Side-chain swaps in an antibody Fv designed against a bacterial SMI1/KNR4 family protein

The starting design was an antibody Fv of 232 residues, modelled against a largely acidic face of a bacterial SMI1/KNR4 family protein. All three heavy-chain binding loops reached the target, with support from the light chain.

Target sequence: MSNQMNFELPKLYDKFLSELGETGEFVIEDSGIVLYSKEDLVERNTTYEIEEWEPDFFMIGQEGDLAFFLKKNCDDTVYMNDLGALGSVEMNPVASDIYEFIQRAGEDFDGMRKMDIII

Starting design: VH: EVQLVQSGAEVKKPGESLKISCKGSGYNFIYSYMGWVRQMPGKGLEWMGLIRPHKSEIEYSPSFQGQVTISADKSITTAYLQWSSLKASDTAMYYCARQPLAFEIGLSSWGQGTLVTVSS VL: DIVMTQTPLSSPVTLGQPASISCRSSQSLVSSSGRTYLSWLQQRPGQPPRLLIYEGSKRFSGVPDRFSGSGAGTDFTLKISRVEAEDVGVYYCMQSLEFPFTFGGGTKVEIK

Computed backbone of the complex, before any changes:
């Protein structure tokens, strides 16, 4: 399945996706957070209509109604938002890159939800 | 922080009209779907239909098509369920429930319910 | 319409013991994308339903880890590892793969 995102992926996220492969998903241990595989990215972003409601971002994972994003054509900063609030609330930066995000989420998921600015 | 607050209990006679409401807050009302679920006294749950206020997309269960009208007013973040002519068999609890765009999540938030009693 | 069949109808359970509820659908609840469109709801006495489990096995936010879901295709199970007094109520499975969405008939969990 090809990546049909019409923008350049952040460097570290692109590396992460290559390591994860085309299928499957990555569940962050002890957090319930799921990071999408390359196969799922287009479908998840289409389903949630991210292009219409948050055109500067793309969704990379979720835990229930809590979602995680990267900004298009920008650095590797990971953002968080409630899916129910899309289009009406500012995105919250929570990690400098996907690898820091995974590490922090694995240690303290509740802390990740309350994190505003780490980077 | 999602809250769905429904209008109060109703006591009506057969043949009367009724419009009950569900006001959503704490989320983007026009982005999500709002569903309606009936629970007859002592019975299980029945899905009635849903609306997405964005572009007024509506789907009815075949069992309720033509029996009720689902609508929304985006300006006051409120969804409605409406009967033009109530029957005694419409006596039930009616719930609104938010349906995320990803249907695999199901009905993620529920209102407190509106009891509708229809009797002579 | 997809028919959802729950068993048992009633599950009396000793406090602190496990409970297990079965749900069977008349057709597979797995879409072409591989996602499962099965959720579990809890309705405590006098309260609206609340979402417990989605995608067959994922706990919704704020749901205690004593609740777990399993199963695939057409056969699904909700388990409560150690029933507490607040777990009394009726549990419903629901499919959201196709309109109309449909519920199982419900399973009443009660303390004996």
């Amino acid at each position: 399945m090809s990546n049909q995102m019409n923008f350049e992926l952040p460097k570290l996220y692109d590396k992460f996706l290559s390591e994860l492969g085309e299928t499957g998903e990555f569940v962050i241990e002890d957090s319930g957070i799921v990071l999408y595989s390359k196969e799922d990215l287009v479908e998840r972003n289409t389903t949630y209509e991210i292009e219409e409601w948050e055109p500067d971002f793309f969704m990379i994972g979720q835990e229930g109604d809590l979602a995680f994003f990267l900004k298009k054509n920008c650095d590797d900063t990971v953002y968080m938002n409630d899916l129910g609030a899309l289009g009406s609330v500012e995105m919250n930066p929570v990690a400098s890159d996907i690898y820091e995000f995974i590490q922090r989420a694995g240690e303290d998921f509740d802390g990740m939800r309350k994190m505003d600015i780490i980077i | 922080e999602v809250q769905l607050v429904q209008s109060g209990a109703e006591v009506k006679k057969p043949g009367e009209s009724l419009k009950i409401s569900c006001k959503g807050s704490g989320y983007n009302f026009i982005y999500s779907y709002m569903g309606w679920v009936r629970q007859m006294p002592g019975k299980g749950l029945e899905w009635m239909g849903l609306i997405r206020p964005h572009k007024s997309e509506i789907e009815y269960s075949p069992s309720f098509q033509g029996q009720v009208t689902i609508s929304a007013d985006k300006s006051i973040t409120t969804a409605y369920l409406q009967w033009s002519s109530l029957k005694a068999s419409d006596t039930a609890m009616y719930y609104c429930a938010r349906q995320p765009l990803a249907f695999e999540i199901g009905l993620s938030s529920w209102g407190q319910g509106t009891l509708v009693t229809v009797s002579s | 319409d997809i028919v959802m069949t729950q068993t048992p109808l009633s599950s009396p359970v000793t406090l602190g013991q496990p409970a297990s509820i079965s749900c069977r659908s008349s057709q597979s609840l797995v879409s072409s994308s591989g996602r499962t469109y099965l959720s579990w709801l809890q309705q405590r006495p006098g309260q609206p339903p609340r979402l417990l489990i989605y995608e067959g096995s994922k706990r919704f936010s704020g749901v205690p880890d004593r609740f777990s879901g399993s199963g695939a295709g057409t056969d699904f199970t909700l388990k409560i590892s150690r029933v507490e007094a607040e777990d009394v109520g009726v549990y419903y499975c629901m499919q959201s793969l196709e309109f109309p969405f449909t519920f199982g008939g419900g399973t009443k969990v009660e303390i004996k």

Nothing was measured in a lab: every structure was computed, and every outcome is a prediction. Binder residues carry H: for heavy or L: for light and are numbered sequentially along each chain, while target residues have no prefix.

H:Ile30, H:Tyr31, H:His54, H:Leu101 and H:Ala102 gathered around two aromatic helix residues of the target, Tyr48 and Trp53. H:Tyr27 and H:Asn28 lay along the loop from Gly84 to Leu86, and L:Tyr54 and L:Phe60 met the loop holding Gly64 and Asp65. Binder arginines paired with Glu43, Glu49 and Asp65, while H:Glu104 paired with Arg44. A script chose the swaps and built each variant on the current lead, the best design up to that point.

The first variant combined H:Arg52Lys, H:Arg98Tyr and L:Arg35Lys. These arginines had formed salt bridges with Glu49, Asp65 and Glu43, respectively. Predicted binding was greatly diminished, and the binder could not be placed reliably. Lysine keeps the charge but has less reach than arginine, and tyrosine is neutral, so poorer pairing with the acidic surface was a plausible cause.

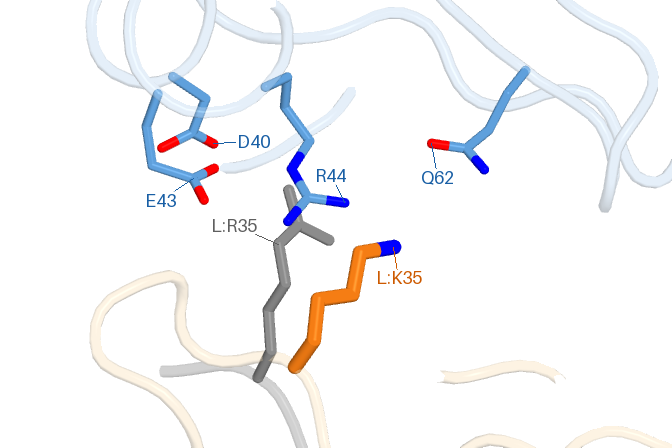
L:Arg35Lys is shown near Asp40, Glu43 and Arg44, with the old side chain gray, the new one orange and the target's residues blue. Here and below, any dashes link polar atoms that lie close in one sampled model; the text follows the consensus of the predictions, so the two can differ.

The next swaps were H:Glu104His, L:Lys58Phe and L:Phe60Gln. The glutamate had paired with Arg44, the lysine had grazed Glu25 and Val34, and the phenylalanine had rested on Asp65. Carrying these, the binder was predicted to bind far worse than the current lead. No trustworthy pose emerged, though losing the negative charge opposite Arg44 may have contributed.

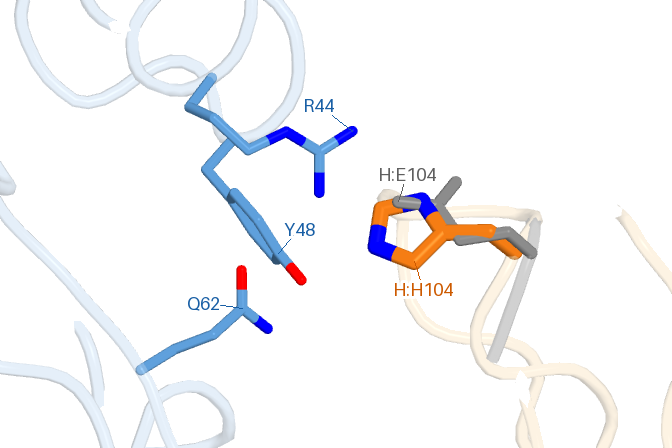
H:Glu104His is overlaid on the earlier pose beside Arg44, Tyr48 and Gln62.

H:Asn28Trp came with L:Tyr54Gly and L:Ser61Phe. The asparagine had hydrogen-bonded to the backbone of Gly84 and Leu86, and the framework tyrosine to that of Gly64, while the serine had only brushed Glu63 and Arg113. Relative to the current lead, modelled binding deteriorated sharply. The new contacts were uncertain, but glycine could hardly replace the tyrosine's ring and hydroxyl, and the added aromatics may have been too bulky.

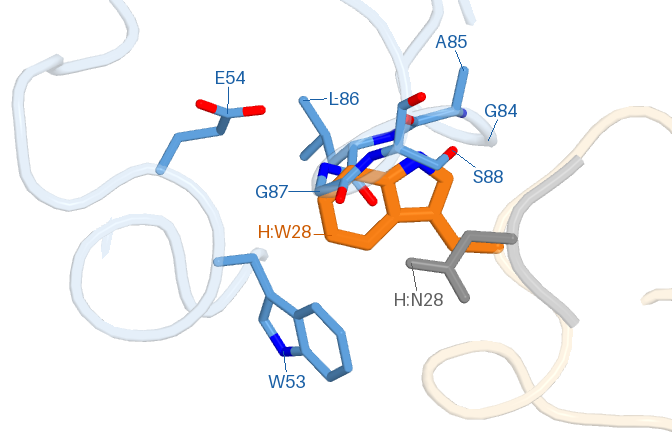
H:Asn28Trp is overlaid on the earlier pose near Trp53 and Gly84 through Ser88.

Another variant paired H:Tyr31Arg with H:His54Lys. Both old rings had leaned on Trp53, with the tyrosine also touching Tyr48 and Leu86 and the histidine hydrogen-bonding to Glu52. The binder ended up with far weaker predicted binding and no dependable placement. Two flexible, charged side chains were perhaps a poor cover for this hydrophobic patch.

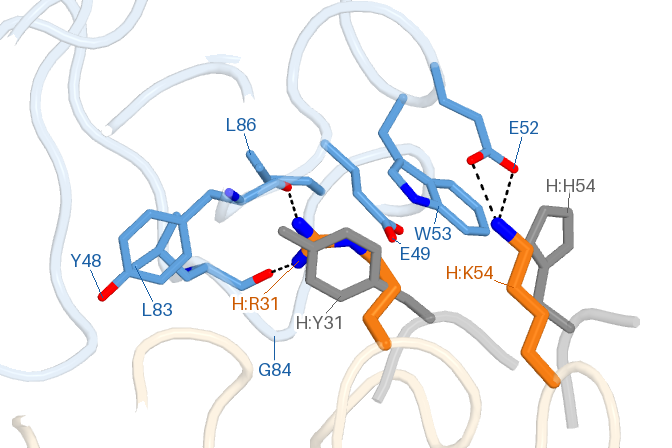
H:Tyr31Arg and H:His54Lys appear with Tyr48, Glu52, Trp53 and Leu86.

H:Tyr27Ser and L:Phe60Lys were examined together, replacing rings that had sat against Gly84 and Asp65, respectively. Computed binding was much reduced, and the binder's position became unclear. Each swap removed a broad surface from against a target loop, so either could have been responsible.

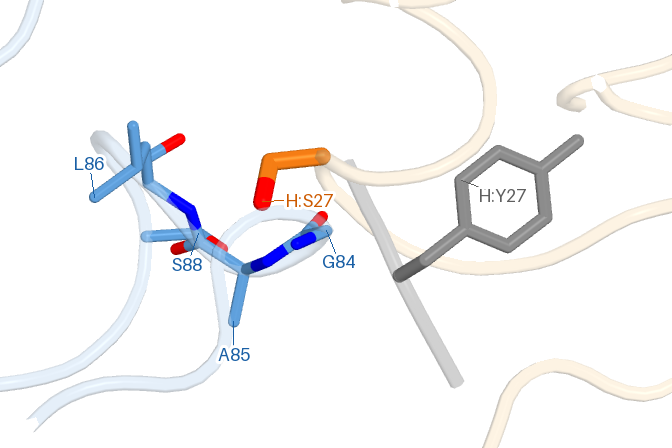
H:Tyr27Ser is overlaid on the earlier pose beside Gly84, Ala85 and Leu86.

H:Tyr27Leu then changed the same neighbor of Gly84, while L:Ser61Lys replaced the serine at the fringe of Glu63 and Arg113. With this pair, the binder was expected to bind far worse than the current lead. There was no reliable structure to inspect. Leucine may have been a poor substitute for a flat ring, or lysine may have sat badly near the positive Arg113.

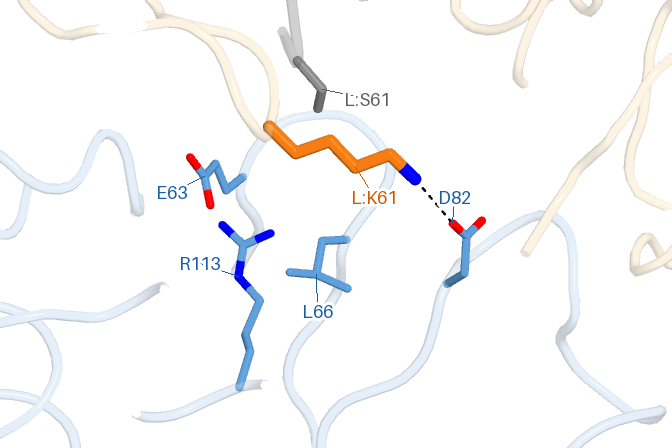
L:Ser61Lys appears among Glu63, Leu66, Asp82 and Arg113.

L:Ser61Lys was also tried with H:Tyr31Met, which replaced the tyrosine that had hydrogen-bonded to the Tyr48 backbone and touched Trp53 and Leu86. Against the current lead, predicted binding fell steeply, leaving no credible pose. The lysine was a shared suspect in this variant and the previous one, but it was never tested alone.

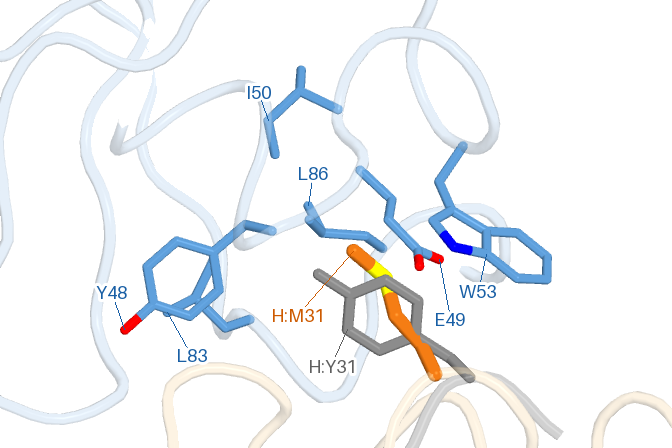
H:Tyr31Met is shown with Tyr48, Trp53, Leu83 and Leu86.

Next came H:Asn28Gln, L:Arg35Asn and L:Lys58His. The asparagine had followed the Gly84 loop, the arginine had paired with Glu43 while lying against Arg44, and the lysine had skimmed Glu25. This binder came out far worse in the prediction, with its contacts unresolved. Removing positive charge near the target's glutamates could have hurt, as could lengthening an amide that had reached the Leu86 backbone.

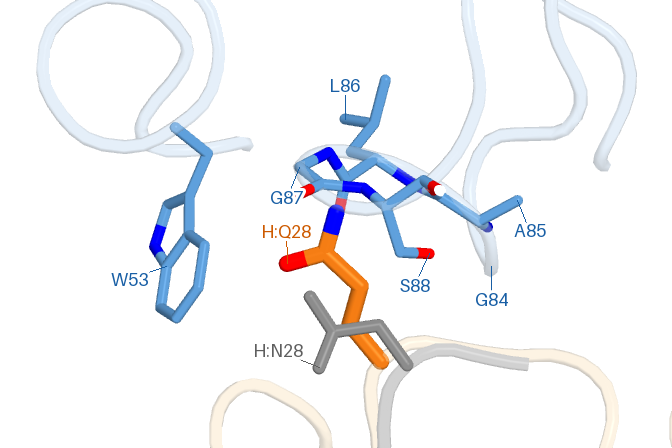
H:Asn28Gln is overlaid on the earlier pose along Gly84, Ala85 and Leu86.

H:Tyr31Arg and H:Arg52Lys were then examined with H:Glu104Asp. The original residues had covered Tyr48 and Trp53, bridged to Glu49 and bridged to Arg44, in that order. Modelled binding was heavily diminished, and no convincing complex formed. Lysine and aspartate preserved charge but may have fallen short of their partners, although the arginine at H:31 could equally explain the loss.

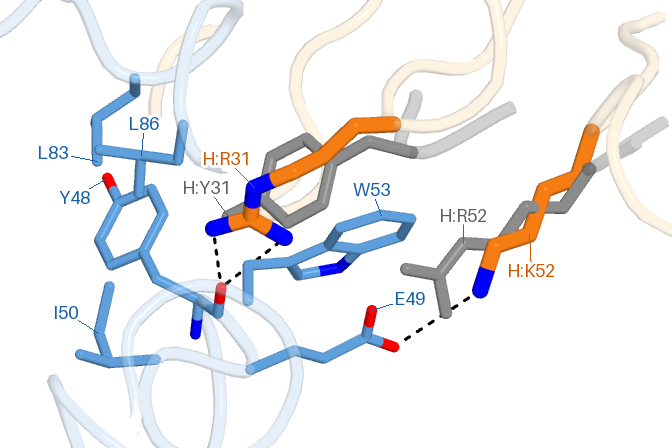
H:Tyr31Arg and H:Arg52Lys appear beside Tyr48, Glu49 and Trp53.

H:Asn28Glu and H:Glu104Gln put an acid in place of the amide on the Gly84 loop and an amide in place of the acid facing Arg44. Carrying both, the binder was predicted to bind much worse than the current lead. Its placement was uncertain, but chemistry suggested two costs: glutamine cannot form a salt bridge, and a glutamate side chain cannot donate hydrogen bonds as asparagine can.

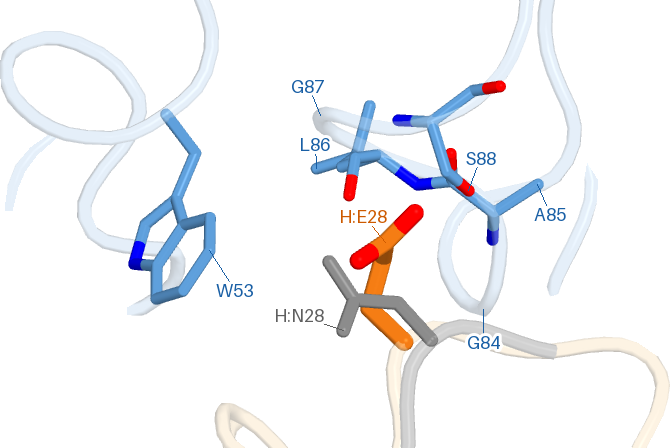
H:Asn28Glu is overlaid on the earlier pose near Gly84, Leu86 and Ser88.

H:Pro100Leu and L:Phe60Tyr changed two neighbors of Asp65, which the proline had grazed and the phenylalanine had rested on. Relative to the current lead, predicted binding improved. The leucine settled against Asp65, and the tyrosine kept the ring contact while adding a hydrogen bond to that aspartate. Elsewhere, H:Asn28 reached Ser88. Closer packing, the new hydroxyl or both probably helped, and the two swaps were carried forward.

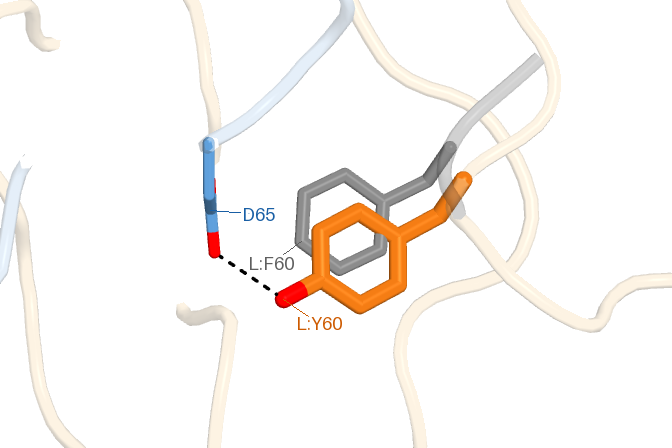
L:Phe60Tyr is shown next to Asp65.

On that background came H:Arg52His and L:Ser61Met. The arginine had paired with Glu49, and the serine was by then hydrogen-bonded to Arg113. The binder ended up with weaker predicted binding, so neither swap was kept. The histidine found no lasting partner, and the methionine lay against Asp65 and Leu66. H:Lys55 took up a bridge to Glu49 and H:Tyr31 touched Leu83, but these gains apparently did not repay the lost polar contacts.

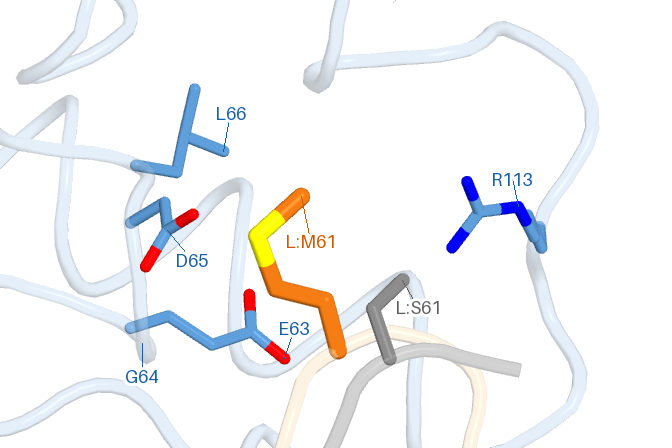
L:Ser61Met appears with Glu63, Asp65, Leu66 and Arg113.

H:Tyr31Pro, H:Leu100Pro and H:Ile105Leu were examined together. In the current lead, the tyrosine had bonded to the Tyr48 backbone and touched Trp53 and Leu86, the leucine had met Asp65, and the isoleucine had rested on Gly64. Computed binding was enhanced, and all three swaps were kept.

H:Pro31 still touched Trp53, H:Pro100 scarcely reached Asp65, and H:Leu105 stayed on Gly64. Around them, H:Val2 met Gly84, L:Tyr60 met Gly64, H:Asn28 left Ala85, and L:Ser61 moved its hydrogen bond from Arg113 to the Glu63 backbone. These contacts did not clearly explain the gain, though proline may have steadied the first heavy-chain loop. The tyrosine at H:31 was evidently dispensable here, a reason not to blame earlier losses simply on its removal.

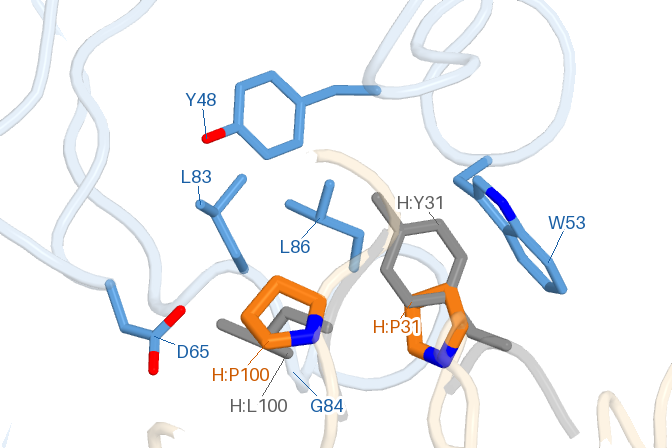
H:Tyr31Pro and H:Leu100Pro are shown with Tyr48, Trp53, Asp65 and Leu86.

H:Pro100Leu then returned alongside H:Ala102Gly. The proline had been at the edge of Asp65, and the alanine had sat against Tyr48. Carrying these swaps, the binder was predicted to bind better than the current lead, and both were kept. H:Leu100 pressed against Asp65 and Leu83, while H:Gly102 only brushed Thr47 and Tyr48. H:Arg98 gained a salt bridge to Asp82, although H:Val2 left Gly84 and L:Ser61 lost its backbone bond to Glu63. Glycine may have let the loop seat the leucine more fully, but the two effects were not separated.

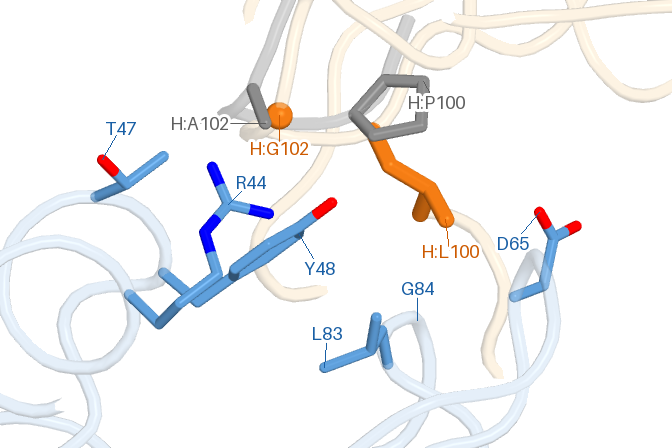
H:Pro100Leu and H:Ala102Gly appear with Thr47, Tyr48, Asp65 and Leu83.

That variant was the best overall, differing from the start by H:Tyr31Pro, H:Pro100Leu, H:Ala102Gly, H:Ile105Leu and L:Phe60Tyr. Its predicted binding was far better than the starting design's, with moderate confidence in the modelled interface.

Final design: VH: EVQLVQSGAEVKKPGESLKISCKGSGYNFIPSYMGWVRQMPGKGLEWMGLIRPHKSEIEYSPSFQGQVTISADKSITTAYLQWSSLKASDTAMYYCARQLLGFELGLSSWGQGTLVTVSS VL: DIVMTQTPLSSPVTLGQPASISCRSSQSLVSSSGRTYLSWLQQRPGQPPRLLIYEGSKRYSGVPDRFSGSGAGTDFTLKISRVEAEDVGVYYCMQSLEFPFTFGGGTKVEIK

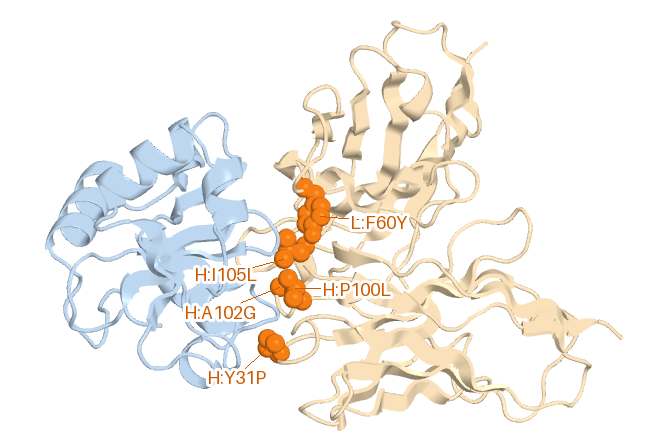
The whole final complex is shown with the target pale blue, the binder pale orange and the side chains that differ from the start as orange spheres.

Taken together, the predictions favored a binder that matched this target's charges with long side chains: arginine at H:52 for Glu49, at H:98 for Asp65 and Asp82, and at L:35 for Asp40 and Glu43, plus glutamate at H:104 for Arg44. Lysines at H:55 and L:58 added bridges to Glu52 and Glu25. Around Gly64 and Asp65, they favored packing combined with hydroxyl groups, supplied by tyrosines at L:54 and L:60, leucines at H:100 and H:105, and serine at H:108. Trp53 was covered by H:Ile30, H:Pro31 and H:His54, Tyr48 by H:Leu101 next to the flexible H:Gly102, and Ala85 and Val89 by the ring of H:Tyr27.

The predictions disfavored variants that shortened or neutralized the salt-bridging residues, removed the rings at H:27, L:54 or L:60, placed arginine at H:31, or enlarged H:Asn28 or L:Ser61. Every variant carried several swaps, so these preferences are firmer for the combinations than for any single position.